Biochemist: The target is an EthD family reductase from Sphingomonas sp. TF3, possibly just one domain of it: MGQERDQQAGRGQQDPRHPSVGLSDLWQHRTASDLWRNARRALLRVMAVITIIVCIKRKPGMTQEAFTAYWSDVHAPTLLACTDFTRHILSYVQHHLVVGGTAVAALFGASGDYDGVAALTFANEAALAAAFAEPKYITDVRPDEFNFVDIENCTTLLTSPFVVKAA

The starting nanobody, numbered sequentially along its chain, is: EVQLVESGGGLVQTGDSLRLSCAASGSLSSDNTMAWFRQAPGKQRELVARVNSGGSTFYADFAKVRFTISRDTAKQTVYLQMSSLRPEDTAVYYCAVVDLYGLYWGQGTQVTVSS

This is the structural model for those sequences.
């Protein structure tokens, strides 16, 4: 489980030094918008799930094709067969590299040297801790990771997702 | 060029045993995992068992007591010994091999267990 993740962009800012607009309308509108935004953020935090993001390096000597195939076709079924572990997981997404995607990624700056990203979402930190303590995770899922993952060189981030736009 | 050929499937009765075999032709990296999957009509393909080159195994819960996976490294062959077969074991059984370079699938062998 030694995996890491990319970070999300920040949010827009208010300009408190812009007095040229009608102040009473702006203050009333901005104040109501600020209260709604703060209430929405507080509600999202109370109901916020926890997502562990793992940026994965493949096992040395393994091609990208073999790594991706093992991950999707062998490891995923191994993981899904461990129902005591998976019952804690609200969602699990494997992000496979797109062929030729390096050129597109370069448009956004230097890219990391990872072979895939796993995103697993749990109801809270207690559910995450319970999942990774399950006997079948320890005996069946974690050992399988050594068949296709360079464990020591992965990057892992524990995150609190904030949805800006939903599908 | 790796090709997998399954054999040993067939029609049997509840309680019978079958042994499935899958031979790989062509060159595999010595570090590889051999596996059996199955797919019943209308269901998704599911892992039955796998064994890596070091001999470490995994079994799905439904298979853990009744099935045994083994391999013969010199023959590049993986076996699935199935015992106490039940109608719910009826499926096409697929062999799979993943080495350092790719994932290879057999064409499947039908196992039908009548009650």
């Amino acid at each position: 489980m030694g995996q890491e993740r990319d970070q999300q962009a920040g949010r827009g800012q208010q300009d408190p030094r812009h007095p040229s607009v009608g102040l009473s309308d702006l203050w009333q509108h901005r104040t109501a918008s600020d209260l709604w935004r703060n209430a929405r953020r507080a509600l999202l935090r109370v109901m916020a799930v926890i997502t562990i993001i793992v940026c994965i390096k493949r096992k040395p000597g393994m091609t990208q094709e073999a790594f991706t195939a093992y991950w999707s076709d062998v490891h995923a079924p191994t993981l899904l067969a461990c129902t005591d572990f998976t019952r804690h997981i609200l969602s699990y997404v494997q992000h496979h590299l797109v062929v030729g995607g390096t050129a597109v990624a370069a448009l956004f700056g230097a890219s990391g040297d990872y072979d895939g990203v796993a995103a697993l979402t749990f109801a809270n930190e207690a559910a995450l801790a319970a999942a990774f303590a399950e006997p079948k995770y320890i005996t069946d899922v974690r050992p399988d990771e050594f068949n296709f993952v360079d464990i020591e060189n992965c990057t892992t981030l524990l995150t609190s997702p904030f949805v800006v736009k939903a599908a | 060029e790796v090709q997998l050929v399954e054999s040993g499937g067939g029609l049997v009765q509840t309680g019978d045993s079958l042994r499935l075999s899958c031979a790989a032709s062509g060159s595999l990296s010595s570090d590889n995992t051999m596996a059996w999957f199955r797919q019943a009509p209308g269901k998704q393909r599911e892992l039955v068992a796998r064994v890596n080159s070091g001999g470490s195994t995994f079994y799905a819960d439904f298979a853990k007591v009744r099935f045994t996976i083994s391999r013969d490294t010199a023959k590049q062959t993986v076996y699935l010994q199935m015992s106490s077969l039940r109608p719910e074991d009826t499926a096409v059984y697929y062999c799979a091999v993943v080495d350092l370079y790719g994932l290879y699938w057999g064409q499947g062998t039908q196992v039908t267990v009548s009650s």

Structural biologist: Every structure and binding effect we discuss is computed, and none is measured.

Biochemist: The first trial changes the binder's leucine 100 to isoleucine, in CDR3. Is that favourable or unfavourable for binding?

Structural biologist: It is predicted to be unfavourable. In the parent sequence, the best design so far, Leu100 rests against Met62 in a target loop, and its backbone hydrogen-bonds to that of the target's Thr63. With isoleucine, the complex cannot be modelled reliably. Moving the branch closer to the backbone may spoil the fit.

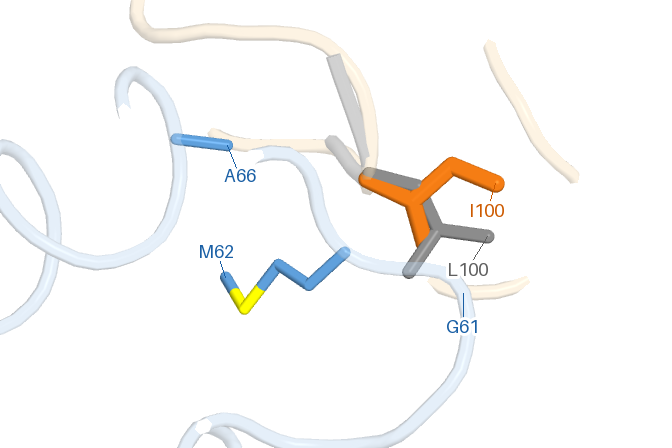
Leucine 100 to isoleucine near the target's Gly61, Met62 and Ala66, with the old side chain gray, the new one orange and target residues blue. Dashes in these pictures mark polar contacts in a single prediction; a bond that most other predictions lack is treated as absent in the text.

Biochemist: What does leucine 100 to tryptophan do to binding?

Structural biologist: It weakens predicted binding sharply. Leucine's contacts with the target's Met62 and Thr63 give way to an uncertain arrangement of the two proteins. Tryptophan is also hydrophobic, but its rigid double ring may be too bulky beside this loop.

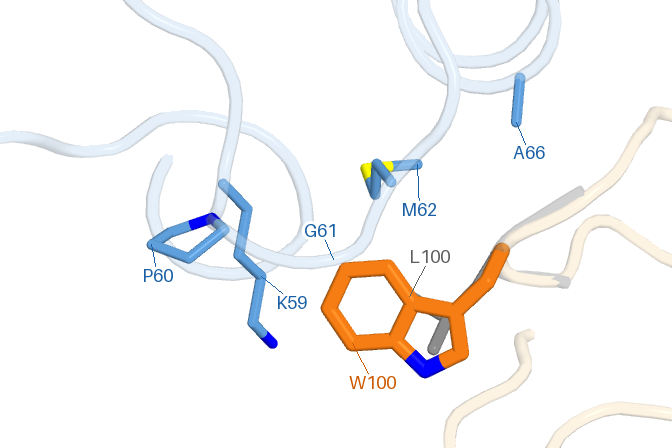
Leucine 100 to tryptophan, with the target's Lys59, Pro60, Gly61, Met62 and Ala66.

Biochemist: True or false: compared with the parent sequence, leucine 100 to valine changes binding very little.

Structural biologist: False; predicted binding deteriorates. Valine keeps the Met62 contact and the backbone bond to Thr63, and also touches the target's Gly61, so the contacts don't explain the decline. Like isoleucine, it branches next to the backbone, which may suit this site less well.

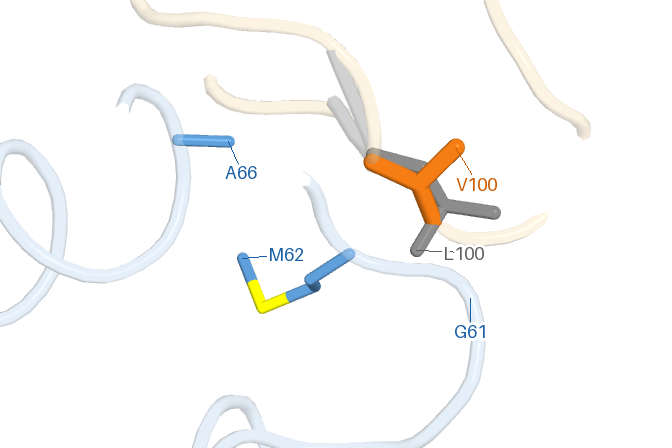
Leucine 100 to valine, with the target's Gly61, Met62 and Ala66.

Biochemist: Next door in CDR3, does tyrosine 101 to serine help or hurt?

Structural biologist: It hurts a great deal, according to the prediction. Tyr101 lies against the target's Thr63 and makes a backbone hydrogen bond to it. The serine variant has no dependable placement on the target. Serine could in principle make the same backbone bond, so its very short side chain may be the problem.

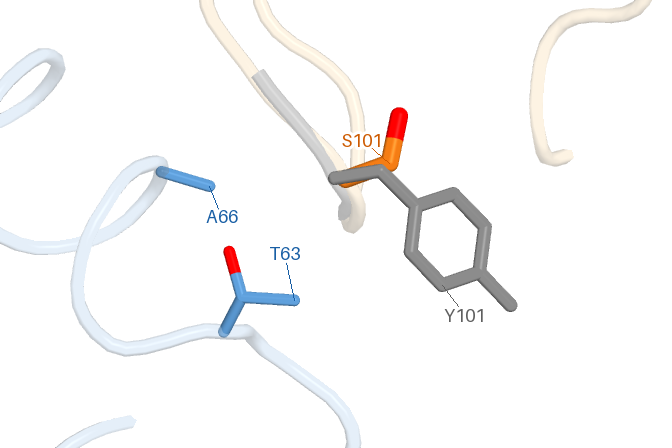
Tyrosine 101 to serine, with the target's Thr63 and Ala66.

Biochemist: Does threonine 33 to alanine, in CDR1, undermine what the parent sequence already does well?

Structural biologist: Yes, it is expected to undermine it badly. The binder's Thr33 sits against Tyr70 on a target helix, whereas the alanine variant yields no trustworthy complex. Alanine lacks threonine's hydroxyl and methyl groups, and may leave a gap beside the ring.

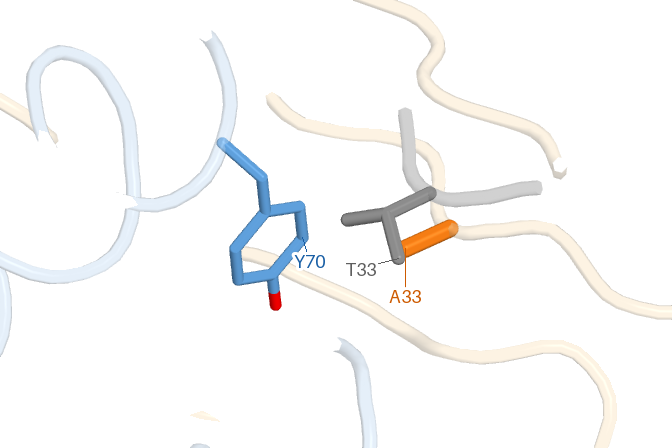
Threonine 33 to alanine, with the target's Tyr70.

Biochemist: What happens to affinity when valine 98 to leucine is introduced into CDR3?

Structural biologist: Predicted affinity falls steeply. Val98 also leans on the target's Tyr70, and with leucine it is unclear how the binder would sit. The mutation adds just one carbon, but it lengthens the side chain, so I suspect there is little spare room against the helix.

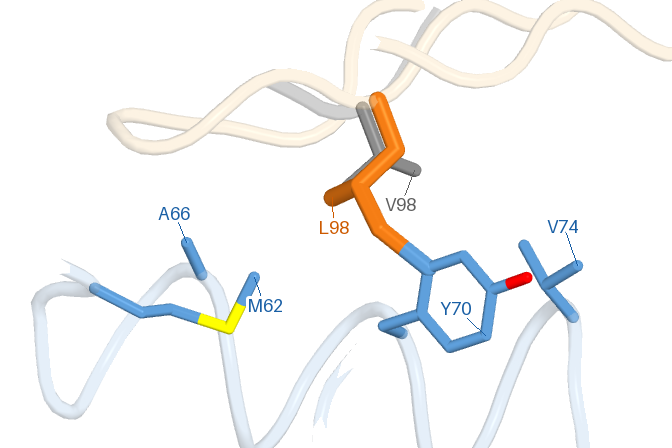
Valine 98 to leucine, with the target's Met62, Ala66, Tyr70 and Val74.

Biochemist: Is leucine 103 to phenylalanine, also in CDR3, favourable or unfavourable?

Structural biologist: Strongly unfavourable in the prediction. Leu103 lies across the target's Ala69 and Asp73 on that same helix. No reliable complex emerges with phenylalanine. A stiff aromatic ring may fit poorly here, and it offers the aspartate no complementary charge.

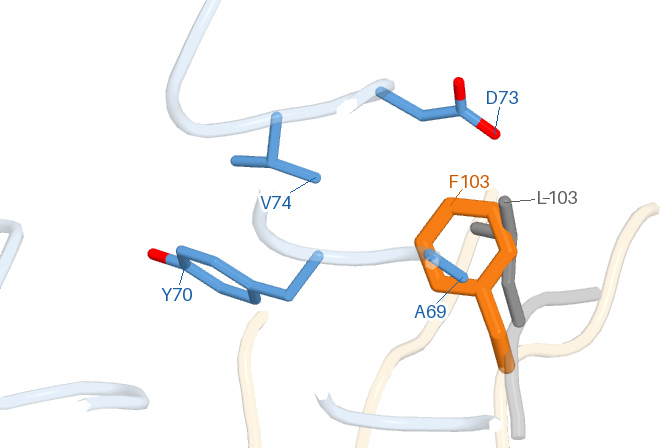
Leucine 103 to phenylalanine, with the target's Ala69, Tyr70, Asp73 and Val74.

Biochemist: What does leucine 100 to lysine do?

Structural biologist: It weakens computed binding. Where leucine meets the target's Met62 and bonds to Thr63, lysine leaves the docking uncertain. A charged tip is probably a poor partner for methionine. Since the hydrophobic replacements also fall short, leucine's particular shape seems to matter.

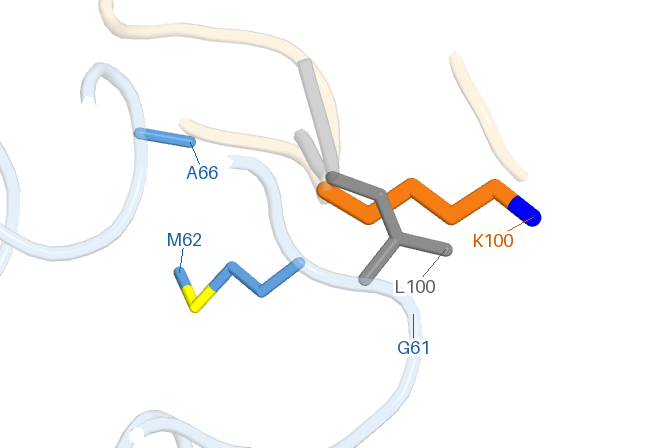
Leucine 100 to lysine, with the target's Gly61, Met62 and Ala66.

Biochemist: True or false: tyrosine 101 to glutamate changes binding very little.

Structural biologist: True, as modelled, and the parent sequence stays. Glutamate keeps the backbone hydrogen bond to the target's Thr63 but loses tyrosine's packing there. Elsewhere, the binder's Trp105 loses contact with the target's Asp73. The aromatic ring therefore looks dispensable. Perhaps a longer side chain supports the CDR3 loop in a way serine cannot, though the contacts don't settle that.

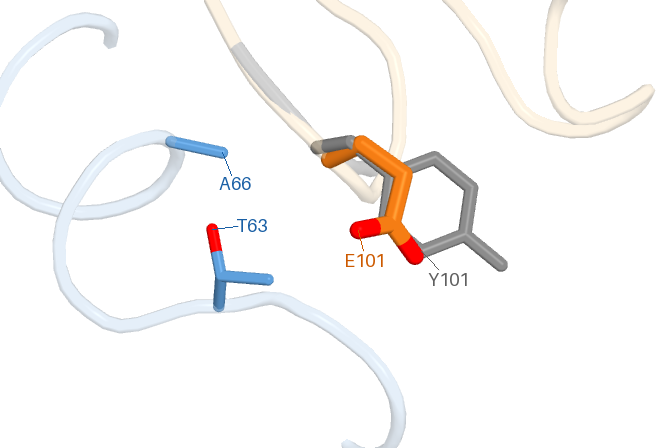
Tyrosine 101 to glutamate, with the target's Thr63 and Ala66.

Biochemist: Does aspartate 99 to asparagine, in CDR3, help or hurt?

Structural biologist: It is predicted to hurt. Asp99 only grazes the target's Met62 and Ala66, yet the asparagine variant cannot be placed with confidence. Such slight contacts don't account for the result. The carboxylate might help hold the binder's own loop in shape.

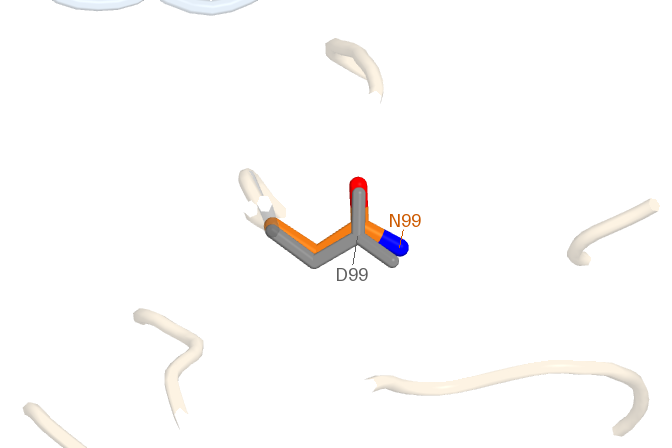
Close-up of aspartate 99 to asparagine, with no target residue near enough to be drawn.

Biochemist: Does threonine 33 to lysine undermine the parent sequence?

Structural biologist: Yes, severely, in the computed outcome. Threonine's contact with the target's Tyr70 is clear, but the lysine complex is too uncertain to read contacts from. A long, charged side chain may be hard to accommodate where a compact one fits.

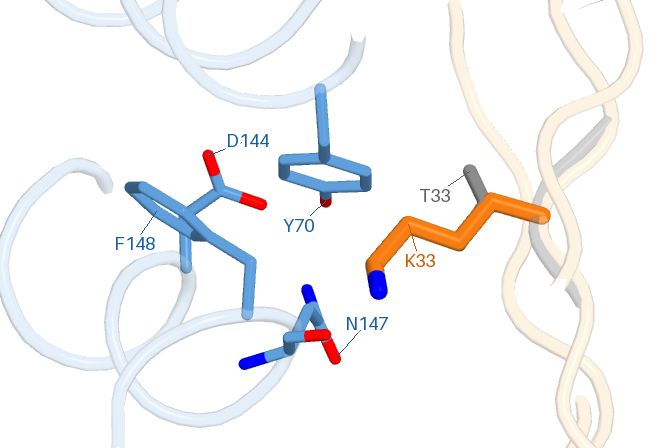
Threonine 33 to lysine, laid onto the parent's pose, with the target's Tyr70, Asp144, Asn147 and Phe148.

Biochemist: What happens to affinity with asparagine 52 to aspartate, in CDR2?

Structural biologist: Predicted affinity rises, and this variant becomes the parent sequence. Asn52 hydrogen-bonds to the target's helical Asn147, while Asp52 only brushes it, so the contacts don't explain the gain. The mutation keeps nearly the same shape and adds a negative charge, which may alter the local electrostatics or the loop's conformation.

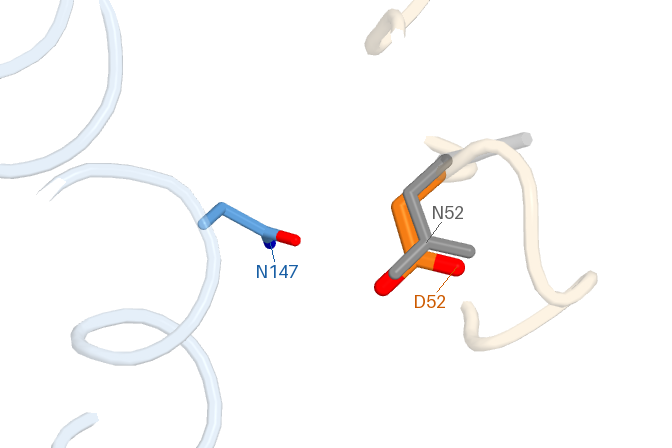
Asparagine 52 to aspartate, with the target's Asn147.

Biochemist: With Asp52 carried forward, is threonine 33 to isoleucine favourable or unfavourable?

Structural biologist: Very unfavourable, the prediction says. Isoleucine keeps the contact with the target's Tyr70 and adds one with Asn147, while the binder's framework Leu47 comes away from the target's Pro77. The extra bulk may shift the binder. With alanine and lysine also faring badly, I infer that this position needs threonine's size, its hydroxyl, or both.

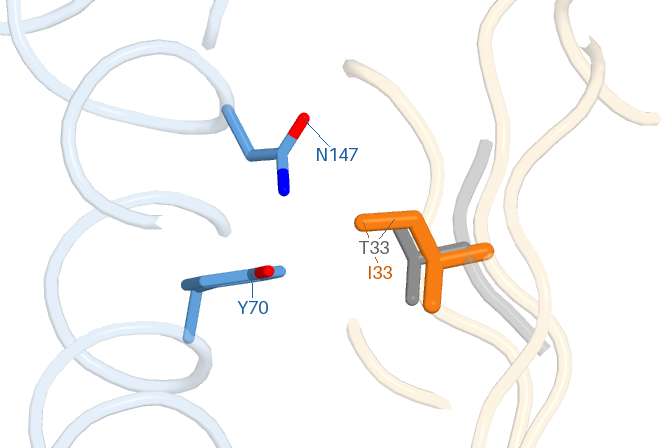
Threonine 33 to isoleucine, with the target's Tyr70 and Asn147.

Biochemist: What does aspartate 31 to glutamine, in CDR1, do to binding?

Structural biologist: It weakens binding in the model. Asp31 forms a salt bridge with Lys59 in the target's loop, and neutral glutamine hardly reaches that lysine. The binder's Arg50 gains a hydrogen bond to the target's Thr78, but this apparently does not make up for the lost charge pair.

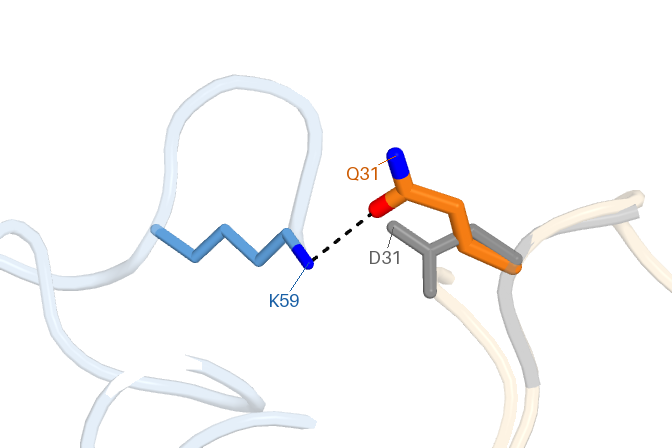
Aspartate 31 to glutamine, with the target's Lys59.

Biochemist: True or false: leucine 103 to arginine changes binding very little.

Structural biologist: False; predicted binding improves greatly, and the mutation is kept. Arginine preserves leucine's packing on the target's Ala69 and Asp73 and adds a salt bridge to Asp73. Its flexible stem can lie along the helix while its tip meets the acid, which phenylalanine cannot do, and that is the likely benefit. The binder's Val98 also gains contact with the target's Ala66. The overall gain comes despite the binder's Arg50 losing its packing on the target's Asp144, and the binder's Asp61 losing its salt bridge to the target's Lys136.

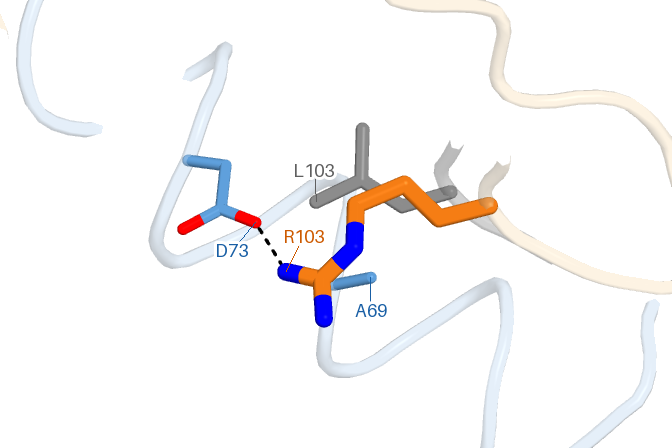
Leucine 103 to arginine, with the target's Ala69 and Asp73.

Biochemist: Which design is best overall?

Structural biologist: The one combining asparagine 52 to aspartate with leucine 103 to arginine. It is predicted to bind far better than the starting nanobody, with a confidently modelled interface. Its sequence is: EVQLVESGGGLVQTGDSLRLSCAASGSLSSDNTMAWFRQAPGKQRELVARVDSGGSTFYADFAKVRFTISRDTAKQTVYLQMSSLRPEDTAVYYCAVVDLYGRYWGQGTQVTVSS

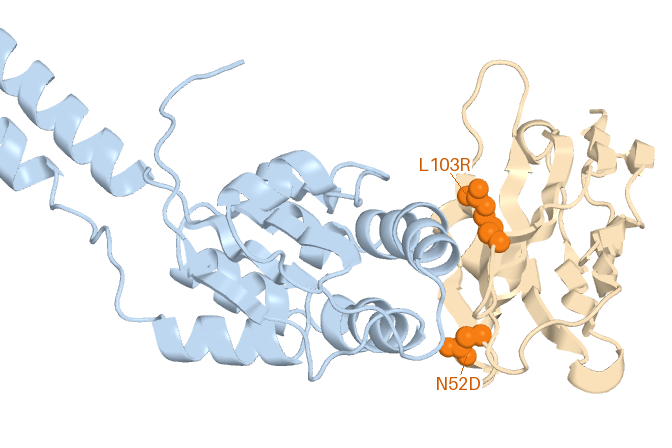
The whole final complex, with the target pale blue, the binder pale orange and the side chains that differ from the start as orange spheres.

Biochemist: So what does this target want from a binder?

Structural biologist: The predictions favour complementary charges around a closely fitted core. The binder's Arg103 pairs with the target's Asp73, Asp31 with Lys59, and Arg50 with Asp144. Aspartate is preferred at binder position 52, where in the final complex it does hydrogen-bond to the target's Asn147.

In the core, they favour compact Thr33 and Val98 against the target's Tyr70, and leucine at 100 against Met62. Binder positions 100 and 101 hold the target's Thr63 through their backbones, and 101 accepts tyrosine or glutamate. The binder's Phe37 contacts the target's Asp73, Leu47 meets Pro77, and Phe58 covers Thr78, Ala81 and Asp140. Those three, like Arg50, are untested by mutation, as is the binder's Lys64, whose closeness to the target's Lys136 may be repulsive.

The predictions argue against resizing the binder's residues 33 or 98, replacing Leu100, shrinking 101 to serine, putting phenylalanine at 103, or neutralising Asp31 or Asp99. On this surface they favour matching shape and charge over adding hydrophobic bulk.